# An antibody Fv against a YlxR domain-containing protein

The target is a YlxR domain-containing protein from Cyanophyceae. Its site combines a cysteine-rich patch, an adjoining hydrophobic strand and a helical surface rich in lysine and arginine.

Target sequence: MTKKNYRRCVSCGLIAPKNHFCRVVRNFPDHKITLDQGMGRSAYICPNSECIAIAKKKKRLGRALRTMVSAEIYEELKTRC

Starting Fv: VH: EVQLVQSGAEVKKPGESLKISCKGSGYNFAKSSMGWVRQMPGKGLEWMGIIYLWVSVIRYSPSFQGQVTISADKSITTAYLQWSSLKASDTAMYYCARLSPYKGPGAVDLWGQGTLVTVSS VL: DIVMTQTPLSSPVTLGQPASISCRSSQSLVDEFGDTKLSWLQQRPGQPPRLLIYEASNRASGVPDRFSGSGAGTDFTLKISRVEAEDVGVYYCMQSLQQSITFGGGTKVEIK

Structure prediction before any mutation:
């Protein structure tokens, strides 16, 4: 149990309330990737260019979601900086 | 050039307040993190805490929680370490350090030159 | 907190000879993505620390290839293949797996 919807950034490891992050969703059942919306396995990342760059370089979103995450998703995340 | 420049050495008496600074330049300060490290004379390194600047979240090492204040002013790209009432045991070198943008948190790749704080009666 | 234990405390070395420094953590430093959150720092006399190695084995920019890091899990080693005069100083291992970062006690490398 975690208190009050806290999450961890896949890149920097910051633990904070989930509204500090962008949510990346692997949707059930088609496994399409969406941002902030959807139902399925999720990963959280700071809306911060350093965190996004690390996630892309280290493939952290793909590893967390257990699926490939396209370059377009990383480009969309950059718009949140 | 990417650098961290700290404020100058301080000589203080117990009970006095102090705020030392660390100015980052040559990189996106507001989207980075800044940690503080203490080194007591002749001793090793001690992590004091960190500020995540893009969210202004501060996390202290347990030993330093309530003992110091970490803050920043993004408009002048400067982080601060502050005591409300210094003790002789605060005599040490204090470093600021930046987390690497490409090596993940905790891989501190840039260090300030240090600020020597001497607290004596 | 993760305890980091370094050995030896002091390593006197003849110029041109190798040096080896050990670091042991009280728990695994591998994160949920398989990355090892272990760094090595060098502090030359009178200078601030400098990053040498990150993620156990990756040399930071500008670090000579005579420095190498190895190890996994809880046991890590920093090696200097041929010690030069400029390598004198104190070396620290550092874990960043947790937000409460901790350092080893340091190993002084000196020329004998």
């Amino acid at each position: 149990m975690t208190k009050k919807n806290y999450r961890r950034c896949v890149s920097c490891g910051l633990i904070a309330p989930k509204n500090h992050f962008c949510r990346v969703v692997r949707n059930f059942p088609d496994h399409k990737i969406t941002l902030d919306q959807g139902m399925g396995r999720s990963a959280y990342i700071c809306p911060n260019s350093e965190c996004i760059a690390i996630a892309k370089k280290k493939k952290r979103l793909g590893r967390a979601l257990r699926t490939m995450v396209s370059a377009e998703i990383y480009e969309e995340l950059k718009t949140r900086c | 050039e990417v650098q961290l420049v700290q404020s100058g050495a301080e000589v203080k008496k117990p009970g006095e307040s102090l705020k030392i600074s660390c100015k980052g330049s040559g990189y996106n300060f507001a989207k980075s993190s800044m940690g503080w490290v203490r080194q007591m004379p002749g001793k090793g390194l001690e992590w004091m805490g960190i500020i995540y600047l893009w969210v202004s979240v501060i996390r202290y090492s347990p030993s330093f929680q309530g003992q110091v204040t970490i803050s920043a002013d993004k408009s002048i790209t400067t982080a601060y370490l502050q005591w409300s009432s210094l003790k002789a045991s605060d005599t040490a070198m204090y470093y600021c350090a930046r987390l690497s943008p490409y090596k993940g948190p905790g891989a501190v790749d840039l260090w300030g030159q240090g600020t020597l704080v001497t607290v004596s009666s | 907190d993760i305890v980091m234990t370094q050995t030896p405390l002091s390593s006197p070395v003849t110029l041109g000879q190798p040096a080896s420094i050990s670091c042991r953590s009280s728990q695994s430093l591998v994160d949920e993505f398989g990355d090892t959150k272990l760094s090595w720092l060098q502090q030359r006399p009178g200078q601030p620390p400098r990053l040498l190695i990150y993620e156990a084995s990756n040399r930071a920019s500008g670090v000579p290839d005579r420095f190498s890091g190895s190890g996994a899990g809880t046991d890590f080693t920093l090696k200097i293949s041929r010690v030069e005069a400029e390598d004198v100083g104190v070396y620290y291992c550092m874990q960043s797996l947790q937000q409460s970062i901790t350092f080893g006690g340091g190993t002084k490398v000196e020329i004998k």

All structures and binding effects here are computed predictions, not measurements. Numbering is sequential along each chain. Antibody residues are marked heavy or light, and all others are the target's.

Initially, heavy W54 covers C12, C46, N48 and C51, while light D31, light D35 and light E55 form salt bridges in the basic patch around K58 and R60. Each candidate is compared with the parent sequence, the best design up to that point.

## The heavy-chain loops

Q: What does heavy W54F/P105E do?

A: It is predicted to destabilize the complex greatly. In the parent sequence, both positions contact C12. The candidate cannot be placed reliably on the target, so no new contacts are available to explain the loss.

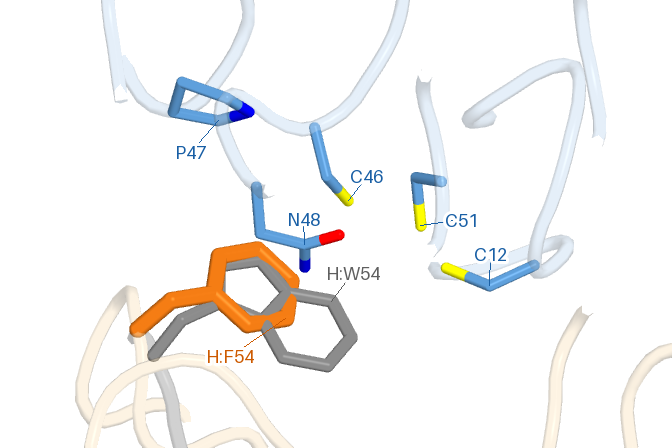
Heavy W54F near C12, C46, N48 and C51, with the old side chain gray, the new one orange and target residues blue. Throughout, dashed lines are the polar contacts of just the one model drawn; the text follows the consensus of the predictions, so the two can differ.

Q: How does heavy P101I/Y102A fare?

A: Predicted affinity increases, and this becomes the parent sequence. The proline lay against E50, whereas heavy I101 also reaches C12, C51 and I54. Heavy A102 gives up the tyrosine's contact with A53, so the isoleucine's broader packing probably supplies the gain.

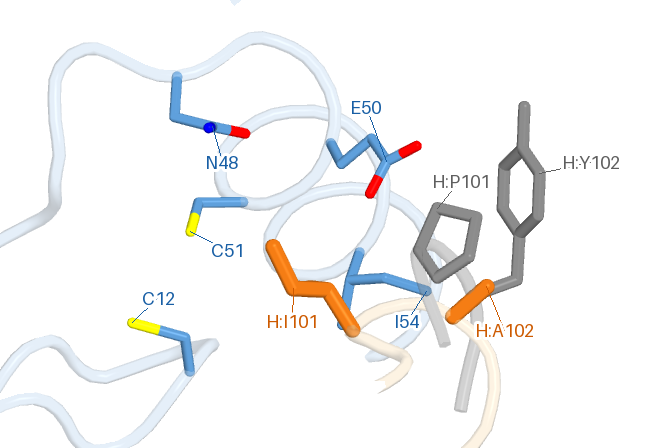
Heavy P101I/Y102A near C12, E50, C51 and I54, with the old binder overlaid on the new pose.

Q: What follows from heavy S33I/V57I?

A: This candidate is predicted to bind far more tightly, and both changes are kept. Heavy I57 rests against L14 and H20, which valine only grazed, and heavy I33 newly brushes C12. Fuller hydrophobic packing may outweigh the contacts lost by heavy I101 with I54 and heavy P105 with C12, though neither change is tested alone.

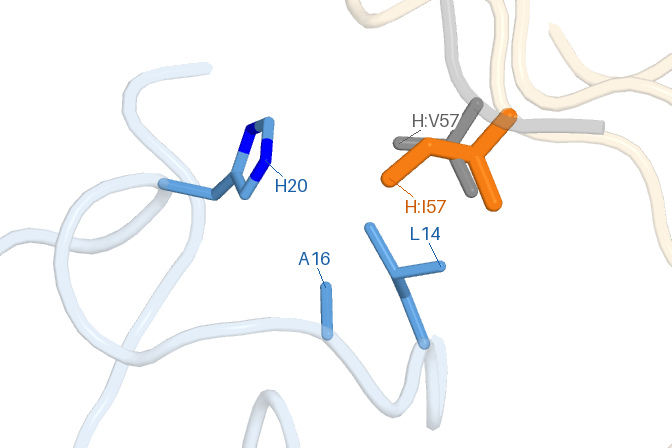
Heavy V57I beside L14, A16 and H20.

## The cysteine patch and its surroundings

Q: What happens with heavy P105K and light K37A?

A: Predicted affinity is about the same, so the parent sequence stays. The light change removes a positive charge near R60, while the heavy change introduces one. The effects may cancel.

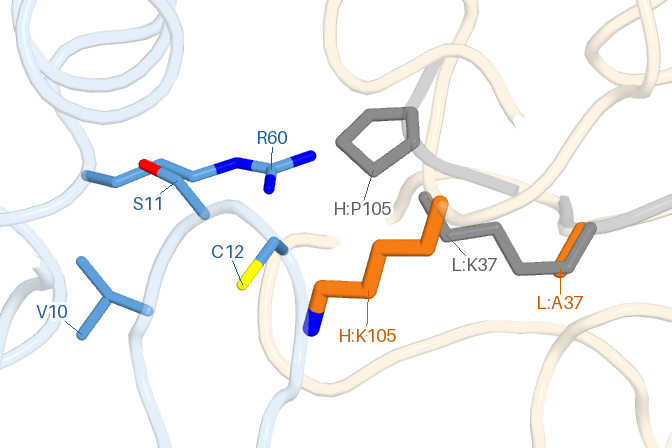
Heavy P105K and light K37A near V10, S11, C12 and R60.

Q: How does heavy K31Y/W54N compare?

A: It is a much poorer predicted binder. Heavy Y31 meets E50 but loses the backbone hydrogen bond to N48. The small, polar heavy N54 only skims the patch that tryptophan covered, and either loss could matter.

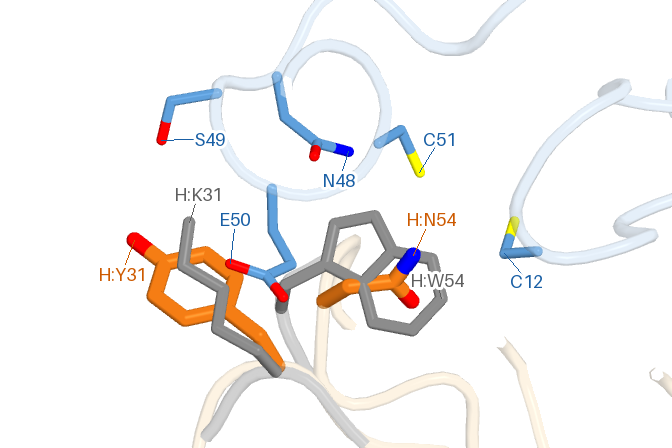
Heavy K31Y/W54N near C12, N48, E50 and C51, with the old binder overlaid on the new pose.

Q: What about heavy K31E with light Q99E?

A: Predicted binding hardly moves, and neither change is kept. Heavy E31 retains the N48 contacts and adds hydrogen bonding to S49, perhaps offset by heavy I57 leaving H20. Light E99, like the glutamine, only grazes the strand from G13 to I15.

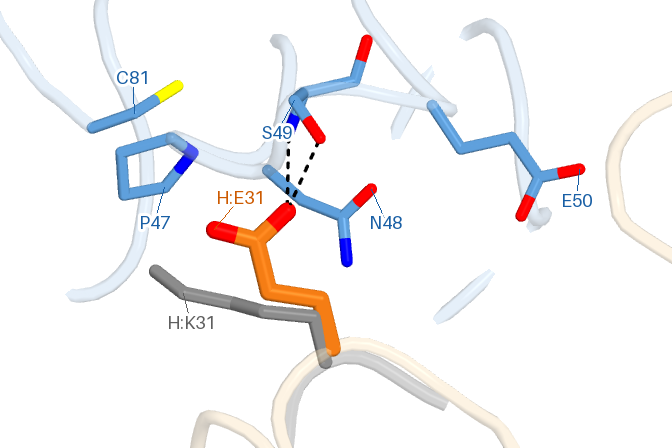
Heavy K31E beside N48, S49 and E50.

## The helical face

Q: What comes of heavy I101V with light F33L?

A: The complex is predicted to be about as stable, and the parent sequence stands. Valine preserves the contacts with C12, E50 and C51. Leucine trades V10 for A64 while keeping R60, R63 and the backbone hydrogen bond to R63. Both positions seem to tolerate smaller hydrophobic residues.

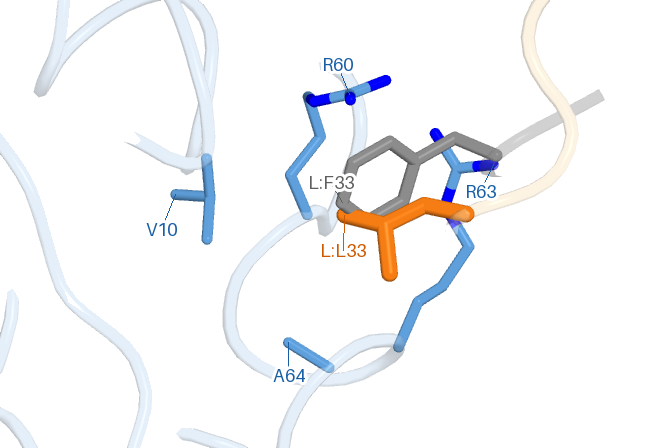
Light F33L among V10, R60, R63 and A64.

Q: What is the effect of heavy A102Y/K103E/G104Y?

A: It is predicted to improve binding, and all three changes carry forward. The restored heavy Y102 spreads over E50, A53, I54 and K57, a surface alanine scarcely reached. Heavy positions 103 and 104 make no lasting target contact before or after. This points to heavy Y102, although its neighbors could act through loop shape or charge.

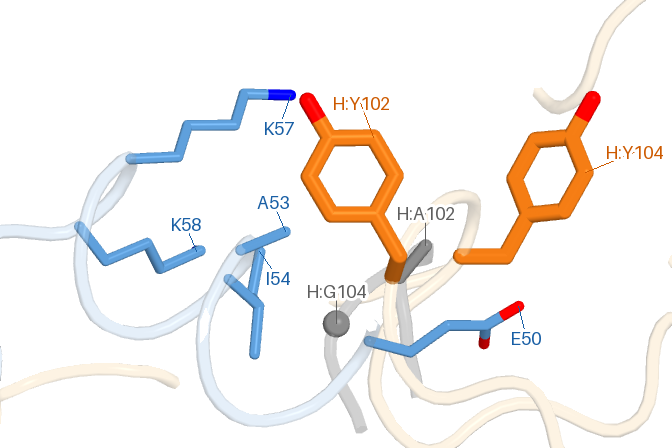
Heavy A102Y/G104Y near E50, A53, I54, K57 and K58.

Q: How do heavy I101R and light F33Y fare together?

A: Predicted affinity decreases sharply. The arginine forms a salt bridge with E50 but loses C51, and the tyrosine leaves R60 and R63 to hydrogen-bond with the backbone of R8 and Y44. The pose shifts and heavy W54 loses C46 and N48, so the new polar contacts seem to cost established packing.

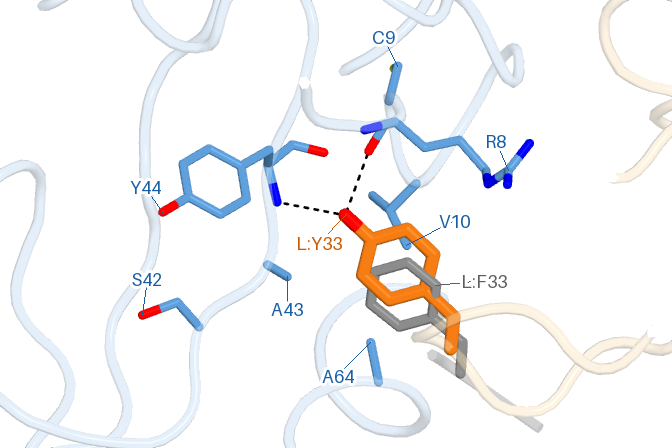
Light F33Y near R8, V10, Y44 and A64, with the old binder overlaid on the new pose.

Q: And heavy V55K/I101Y with light F33W?

A: This candidate is predicted to bind far more weakly. Light W33 keeps the phenylalanine's contacts, and heavy K55 remains marginal near H20. Heavy Y101 adds hydrogen bonds to N48 and E50, yet heavy K31 loses its bond to N48 and heavy Y102 loses A53. The added bulk may displace neighbors.

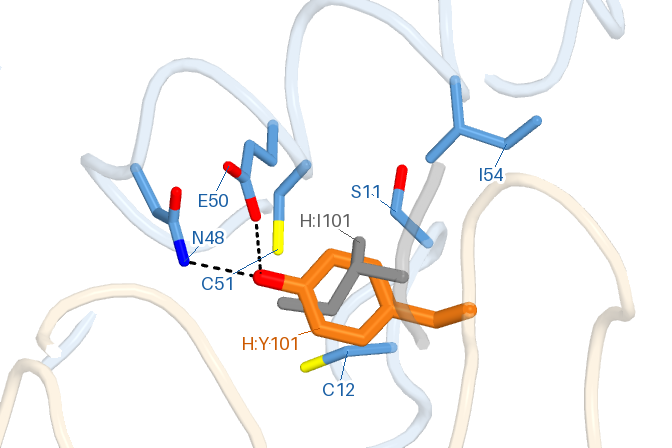
Heavy I101Y beside C12, N48, E50 and C51.

Q: What does heavy V55L/I101R do?

A: It is predicted to impair binding severely. Leucine, like valine, only brushes L14 and H20, while arginine keeps the isoleucine's contact with E50 but loses C51. A long, charged side chain appears ill-suited to this spot.

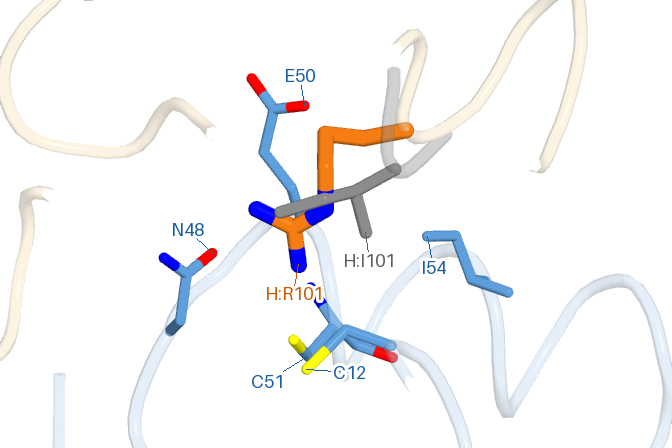
Heavy I101R near C12, E50, C51 and I54.

Q: What happens with heavy Y102M and light F33V?

A: Predicted affinity is essentially level, so neither change is adopted. Methionine retains A53 and I54 but not E50 or K57. Valine loses V10 but holds R60, R63 and A64. Neither position seems to require an aromatic ring.

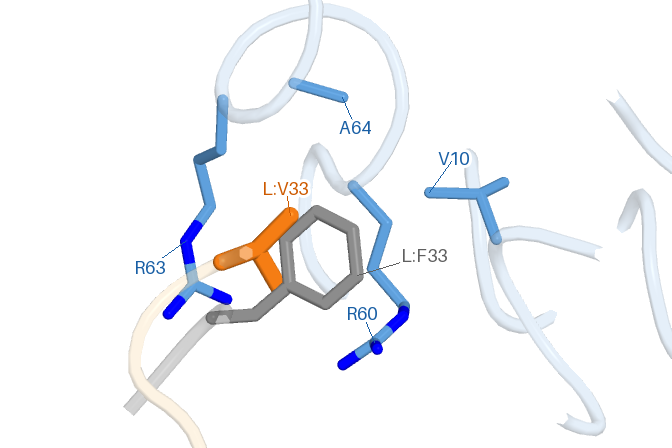
Light F33V among V10, R60, R63 and A64.

## Across the strand, cysteines and basic patch

Q: How does heavy W54Y with light Q99E compare?

A: It is a poorer predicted binder. Tyrosine still meets C12, C46 and N48, and glutamate keeps the hydrogen bond to the I15 backbone but loses its packing there. Since light Q99E was tolerated in an earlier pairing, the smaller ring is the likelier cause.

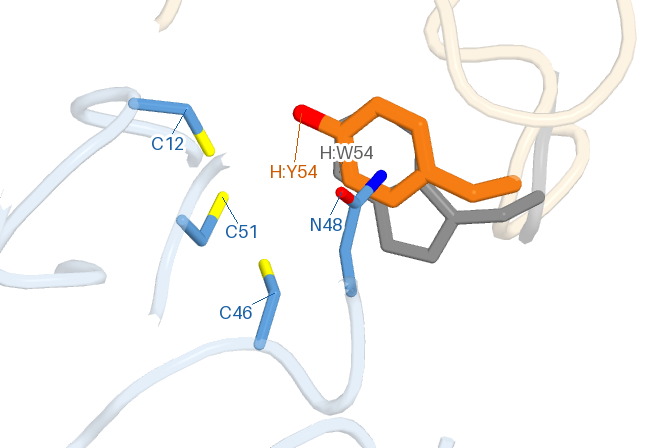
Heavy W54Y beside C12, C46, N48 and C51.

Q: What follows from heavy V55A/I101R?

A: The pair is predicted to destabilize the complex strongly. Alanine loses the valine's faint contacts, and arginine lies against I54 instead of E50 and C51. Every candidate with heavy R101 fares badly, which implicates it without isolating it.

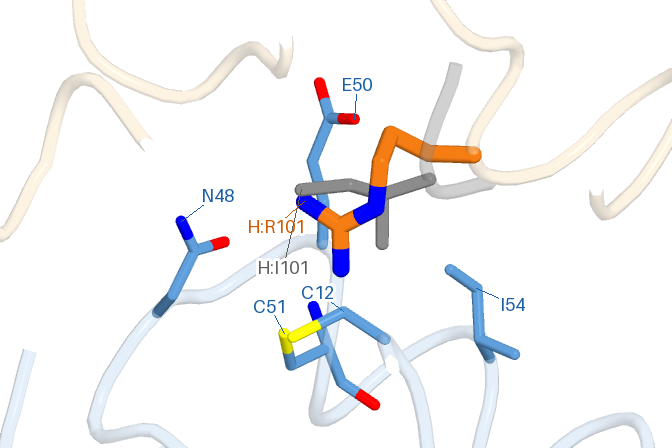
Heavy I101R with C12, E50, C51 and I54.

Q: What about heavy N28S with light Q99E?

A: Predicted binding is much the same, and the parent sequence remains. Heavy position 28 has no stable contact either way. Light E99 loses the hydrogen bond to the I15 backbone, suggesting that this bond contributes little.

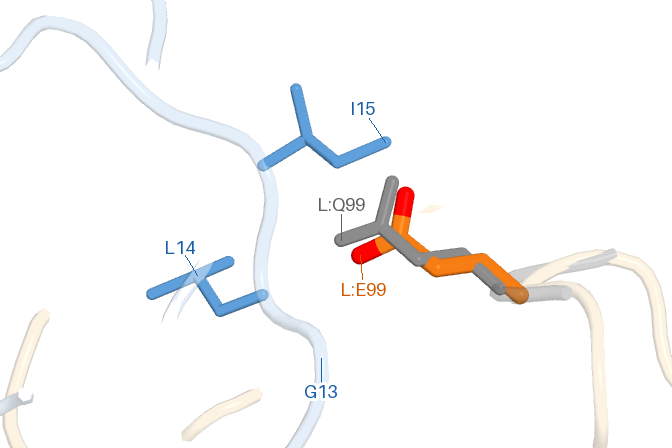
Light Q99E beside G13, L14 and I15.

Q: What comes of heavy I101T with light D35S?

A: Predicted affinity decreases. Threonine maintains contact with E50 and C51, but serine forfeits the salt bridges to K58 and R60, and light D31 also loses its bridge to R60. Lost charge pairing is a plausible cause, though threonine's polarity may contribute.

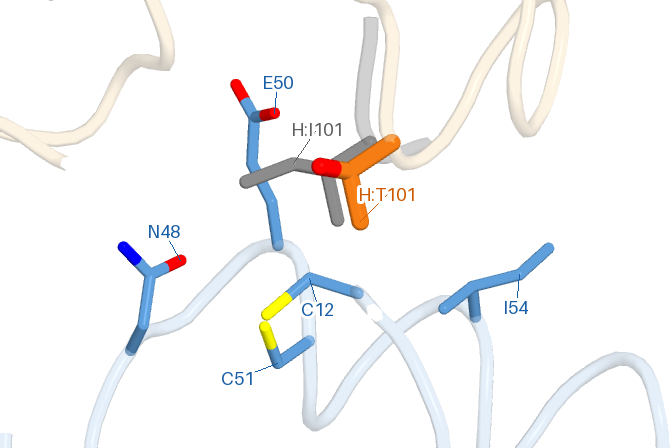
Heavy I101T near C12, E50, C51 and I54.

## The whole interface

The best design is the candidate that added heavy A102Y/K103E/G104Y. It differs from the start by heavy S33I/V57I/P101I/K103E/G104Y and is a far better predicted binder, with a confidently modelled interface.

Final Fv: VH: EVQLVQSGAEVKKPGESLKISCKGSGYNFAKSIMGWVRQMPGKGLEWMGIIYLWVSIIRYSPSFQGQVTISADKSITTAYLQWSSLKASDTAMYYCARLSIYEYPGAVDLWGQGTLVTVSS VL: DIVMTQTPLSSPVTLGQPASISCRSSQSLVDEFGDTKLSWLQQRPGQPPRLLIYEASNRASGVPDRFSGSGAGTDFTLKISRVEAEDVGVYYCMQSLQQSITFGGGTKVEIK

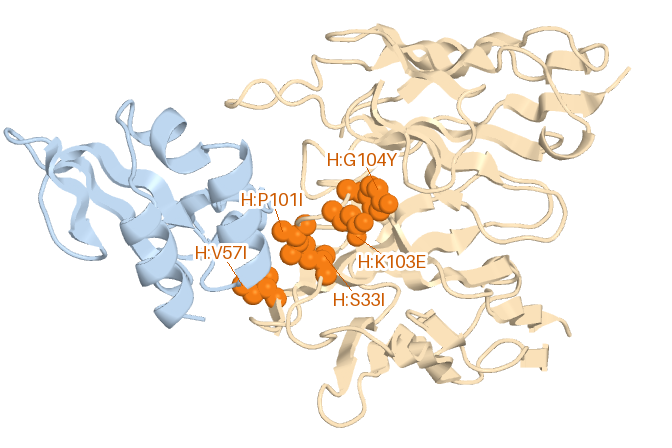
The final complex, with the target pale blue, the binder pale orange and side chains that differ from the start as orange spheres.

The predictions favor hydrophobic cover of the cysteine patch and strand: tryptophan at heavy 54, isoleucine or valine at heavy 101, and isoleucines together at heavy 33 and 57. Along the helices, they favor tyrosine or methionine at heavy 102, a nonpolar residue at light 33, and acidic residues such as light D35 facing K58 and R60.

Because the changes come in groups, these preferences are inferences. They argue against shrinking heavy W54, placing arginine or tyrosine at heavy 101, removing the charge of light D35, or trading established packing for new polar bonds.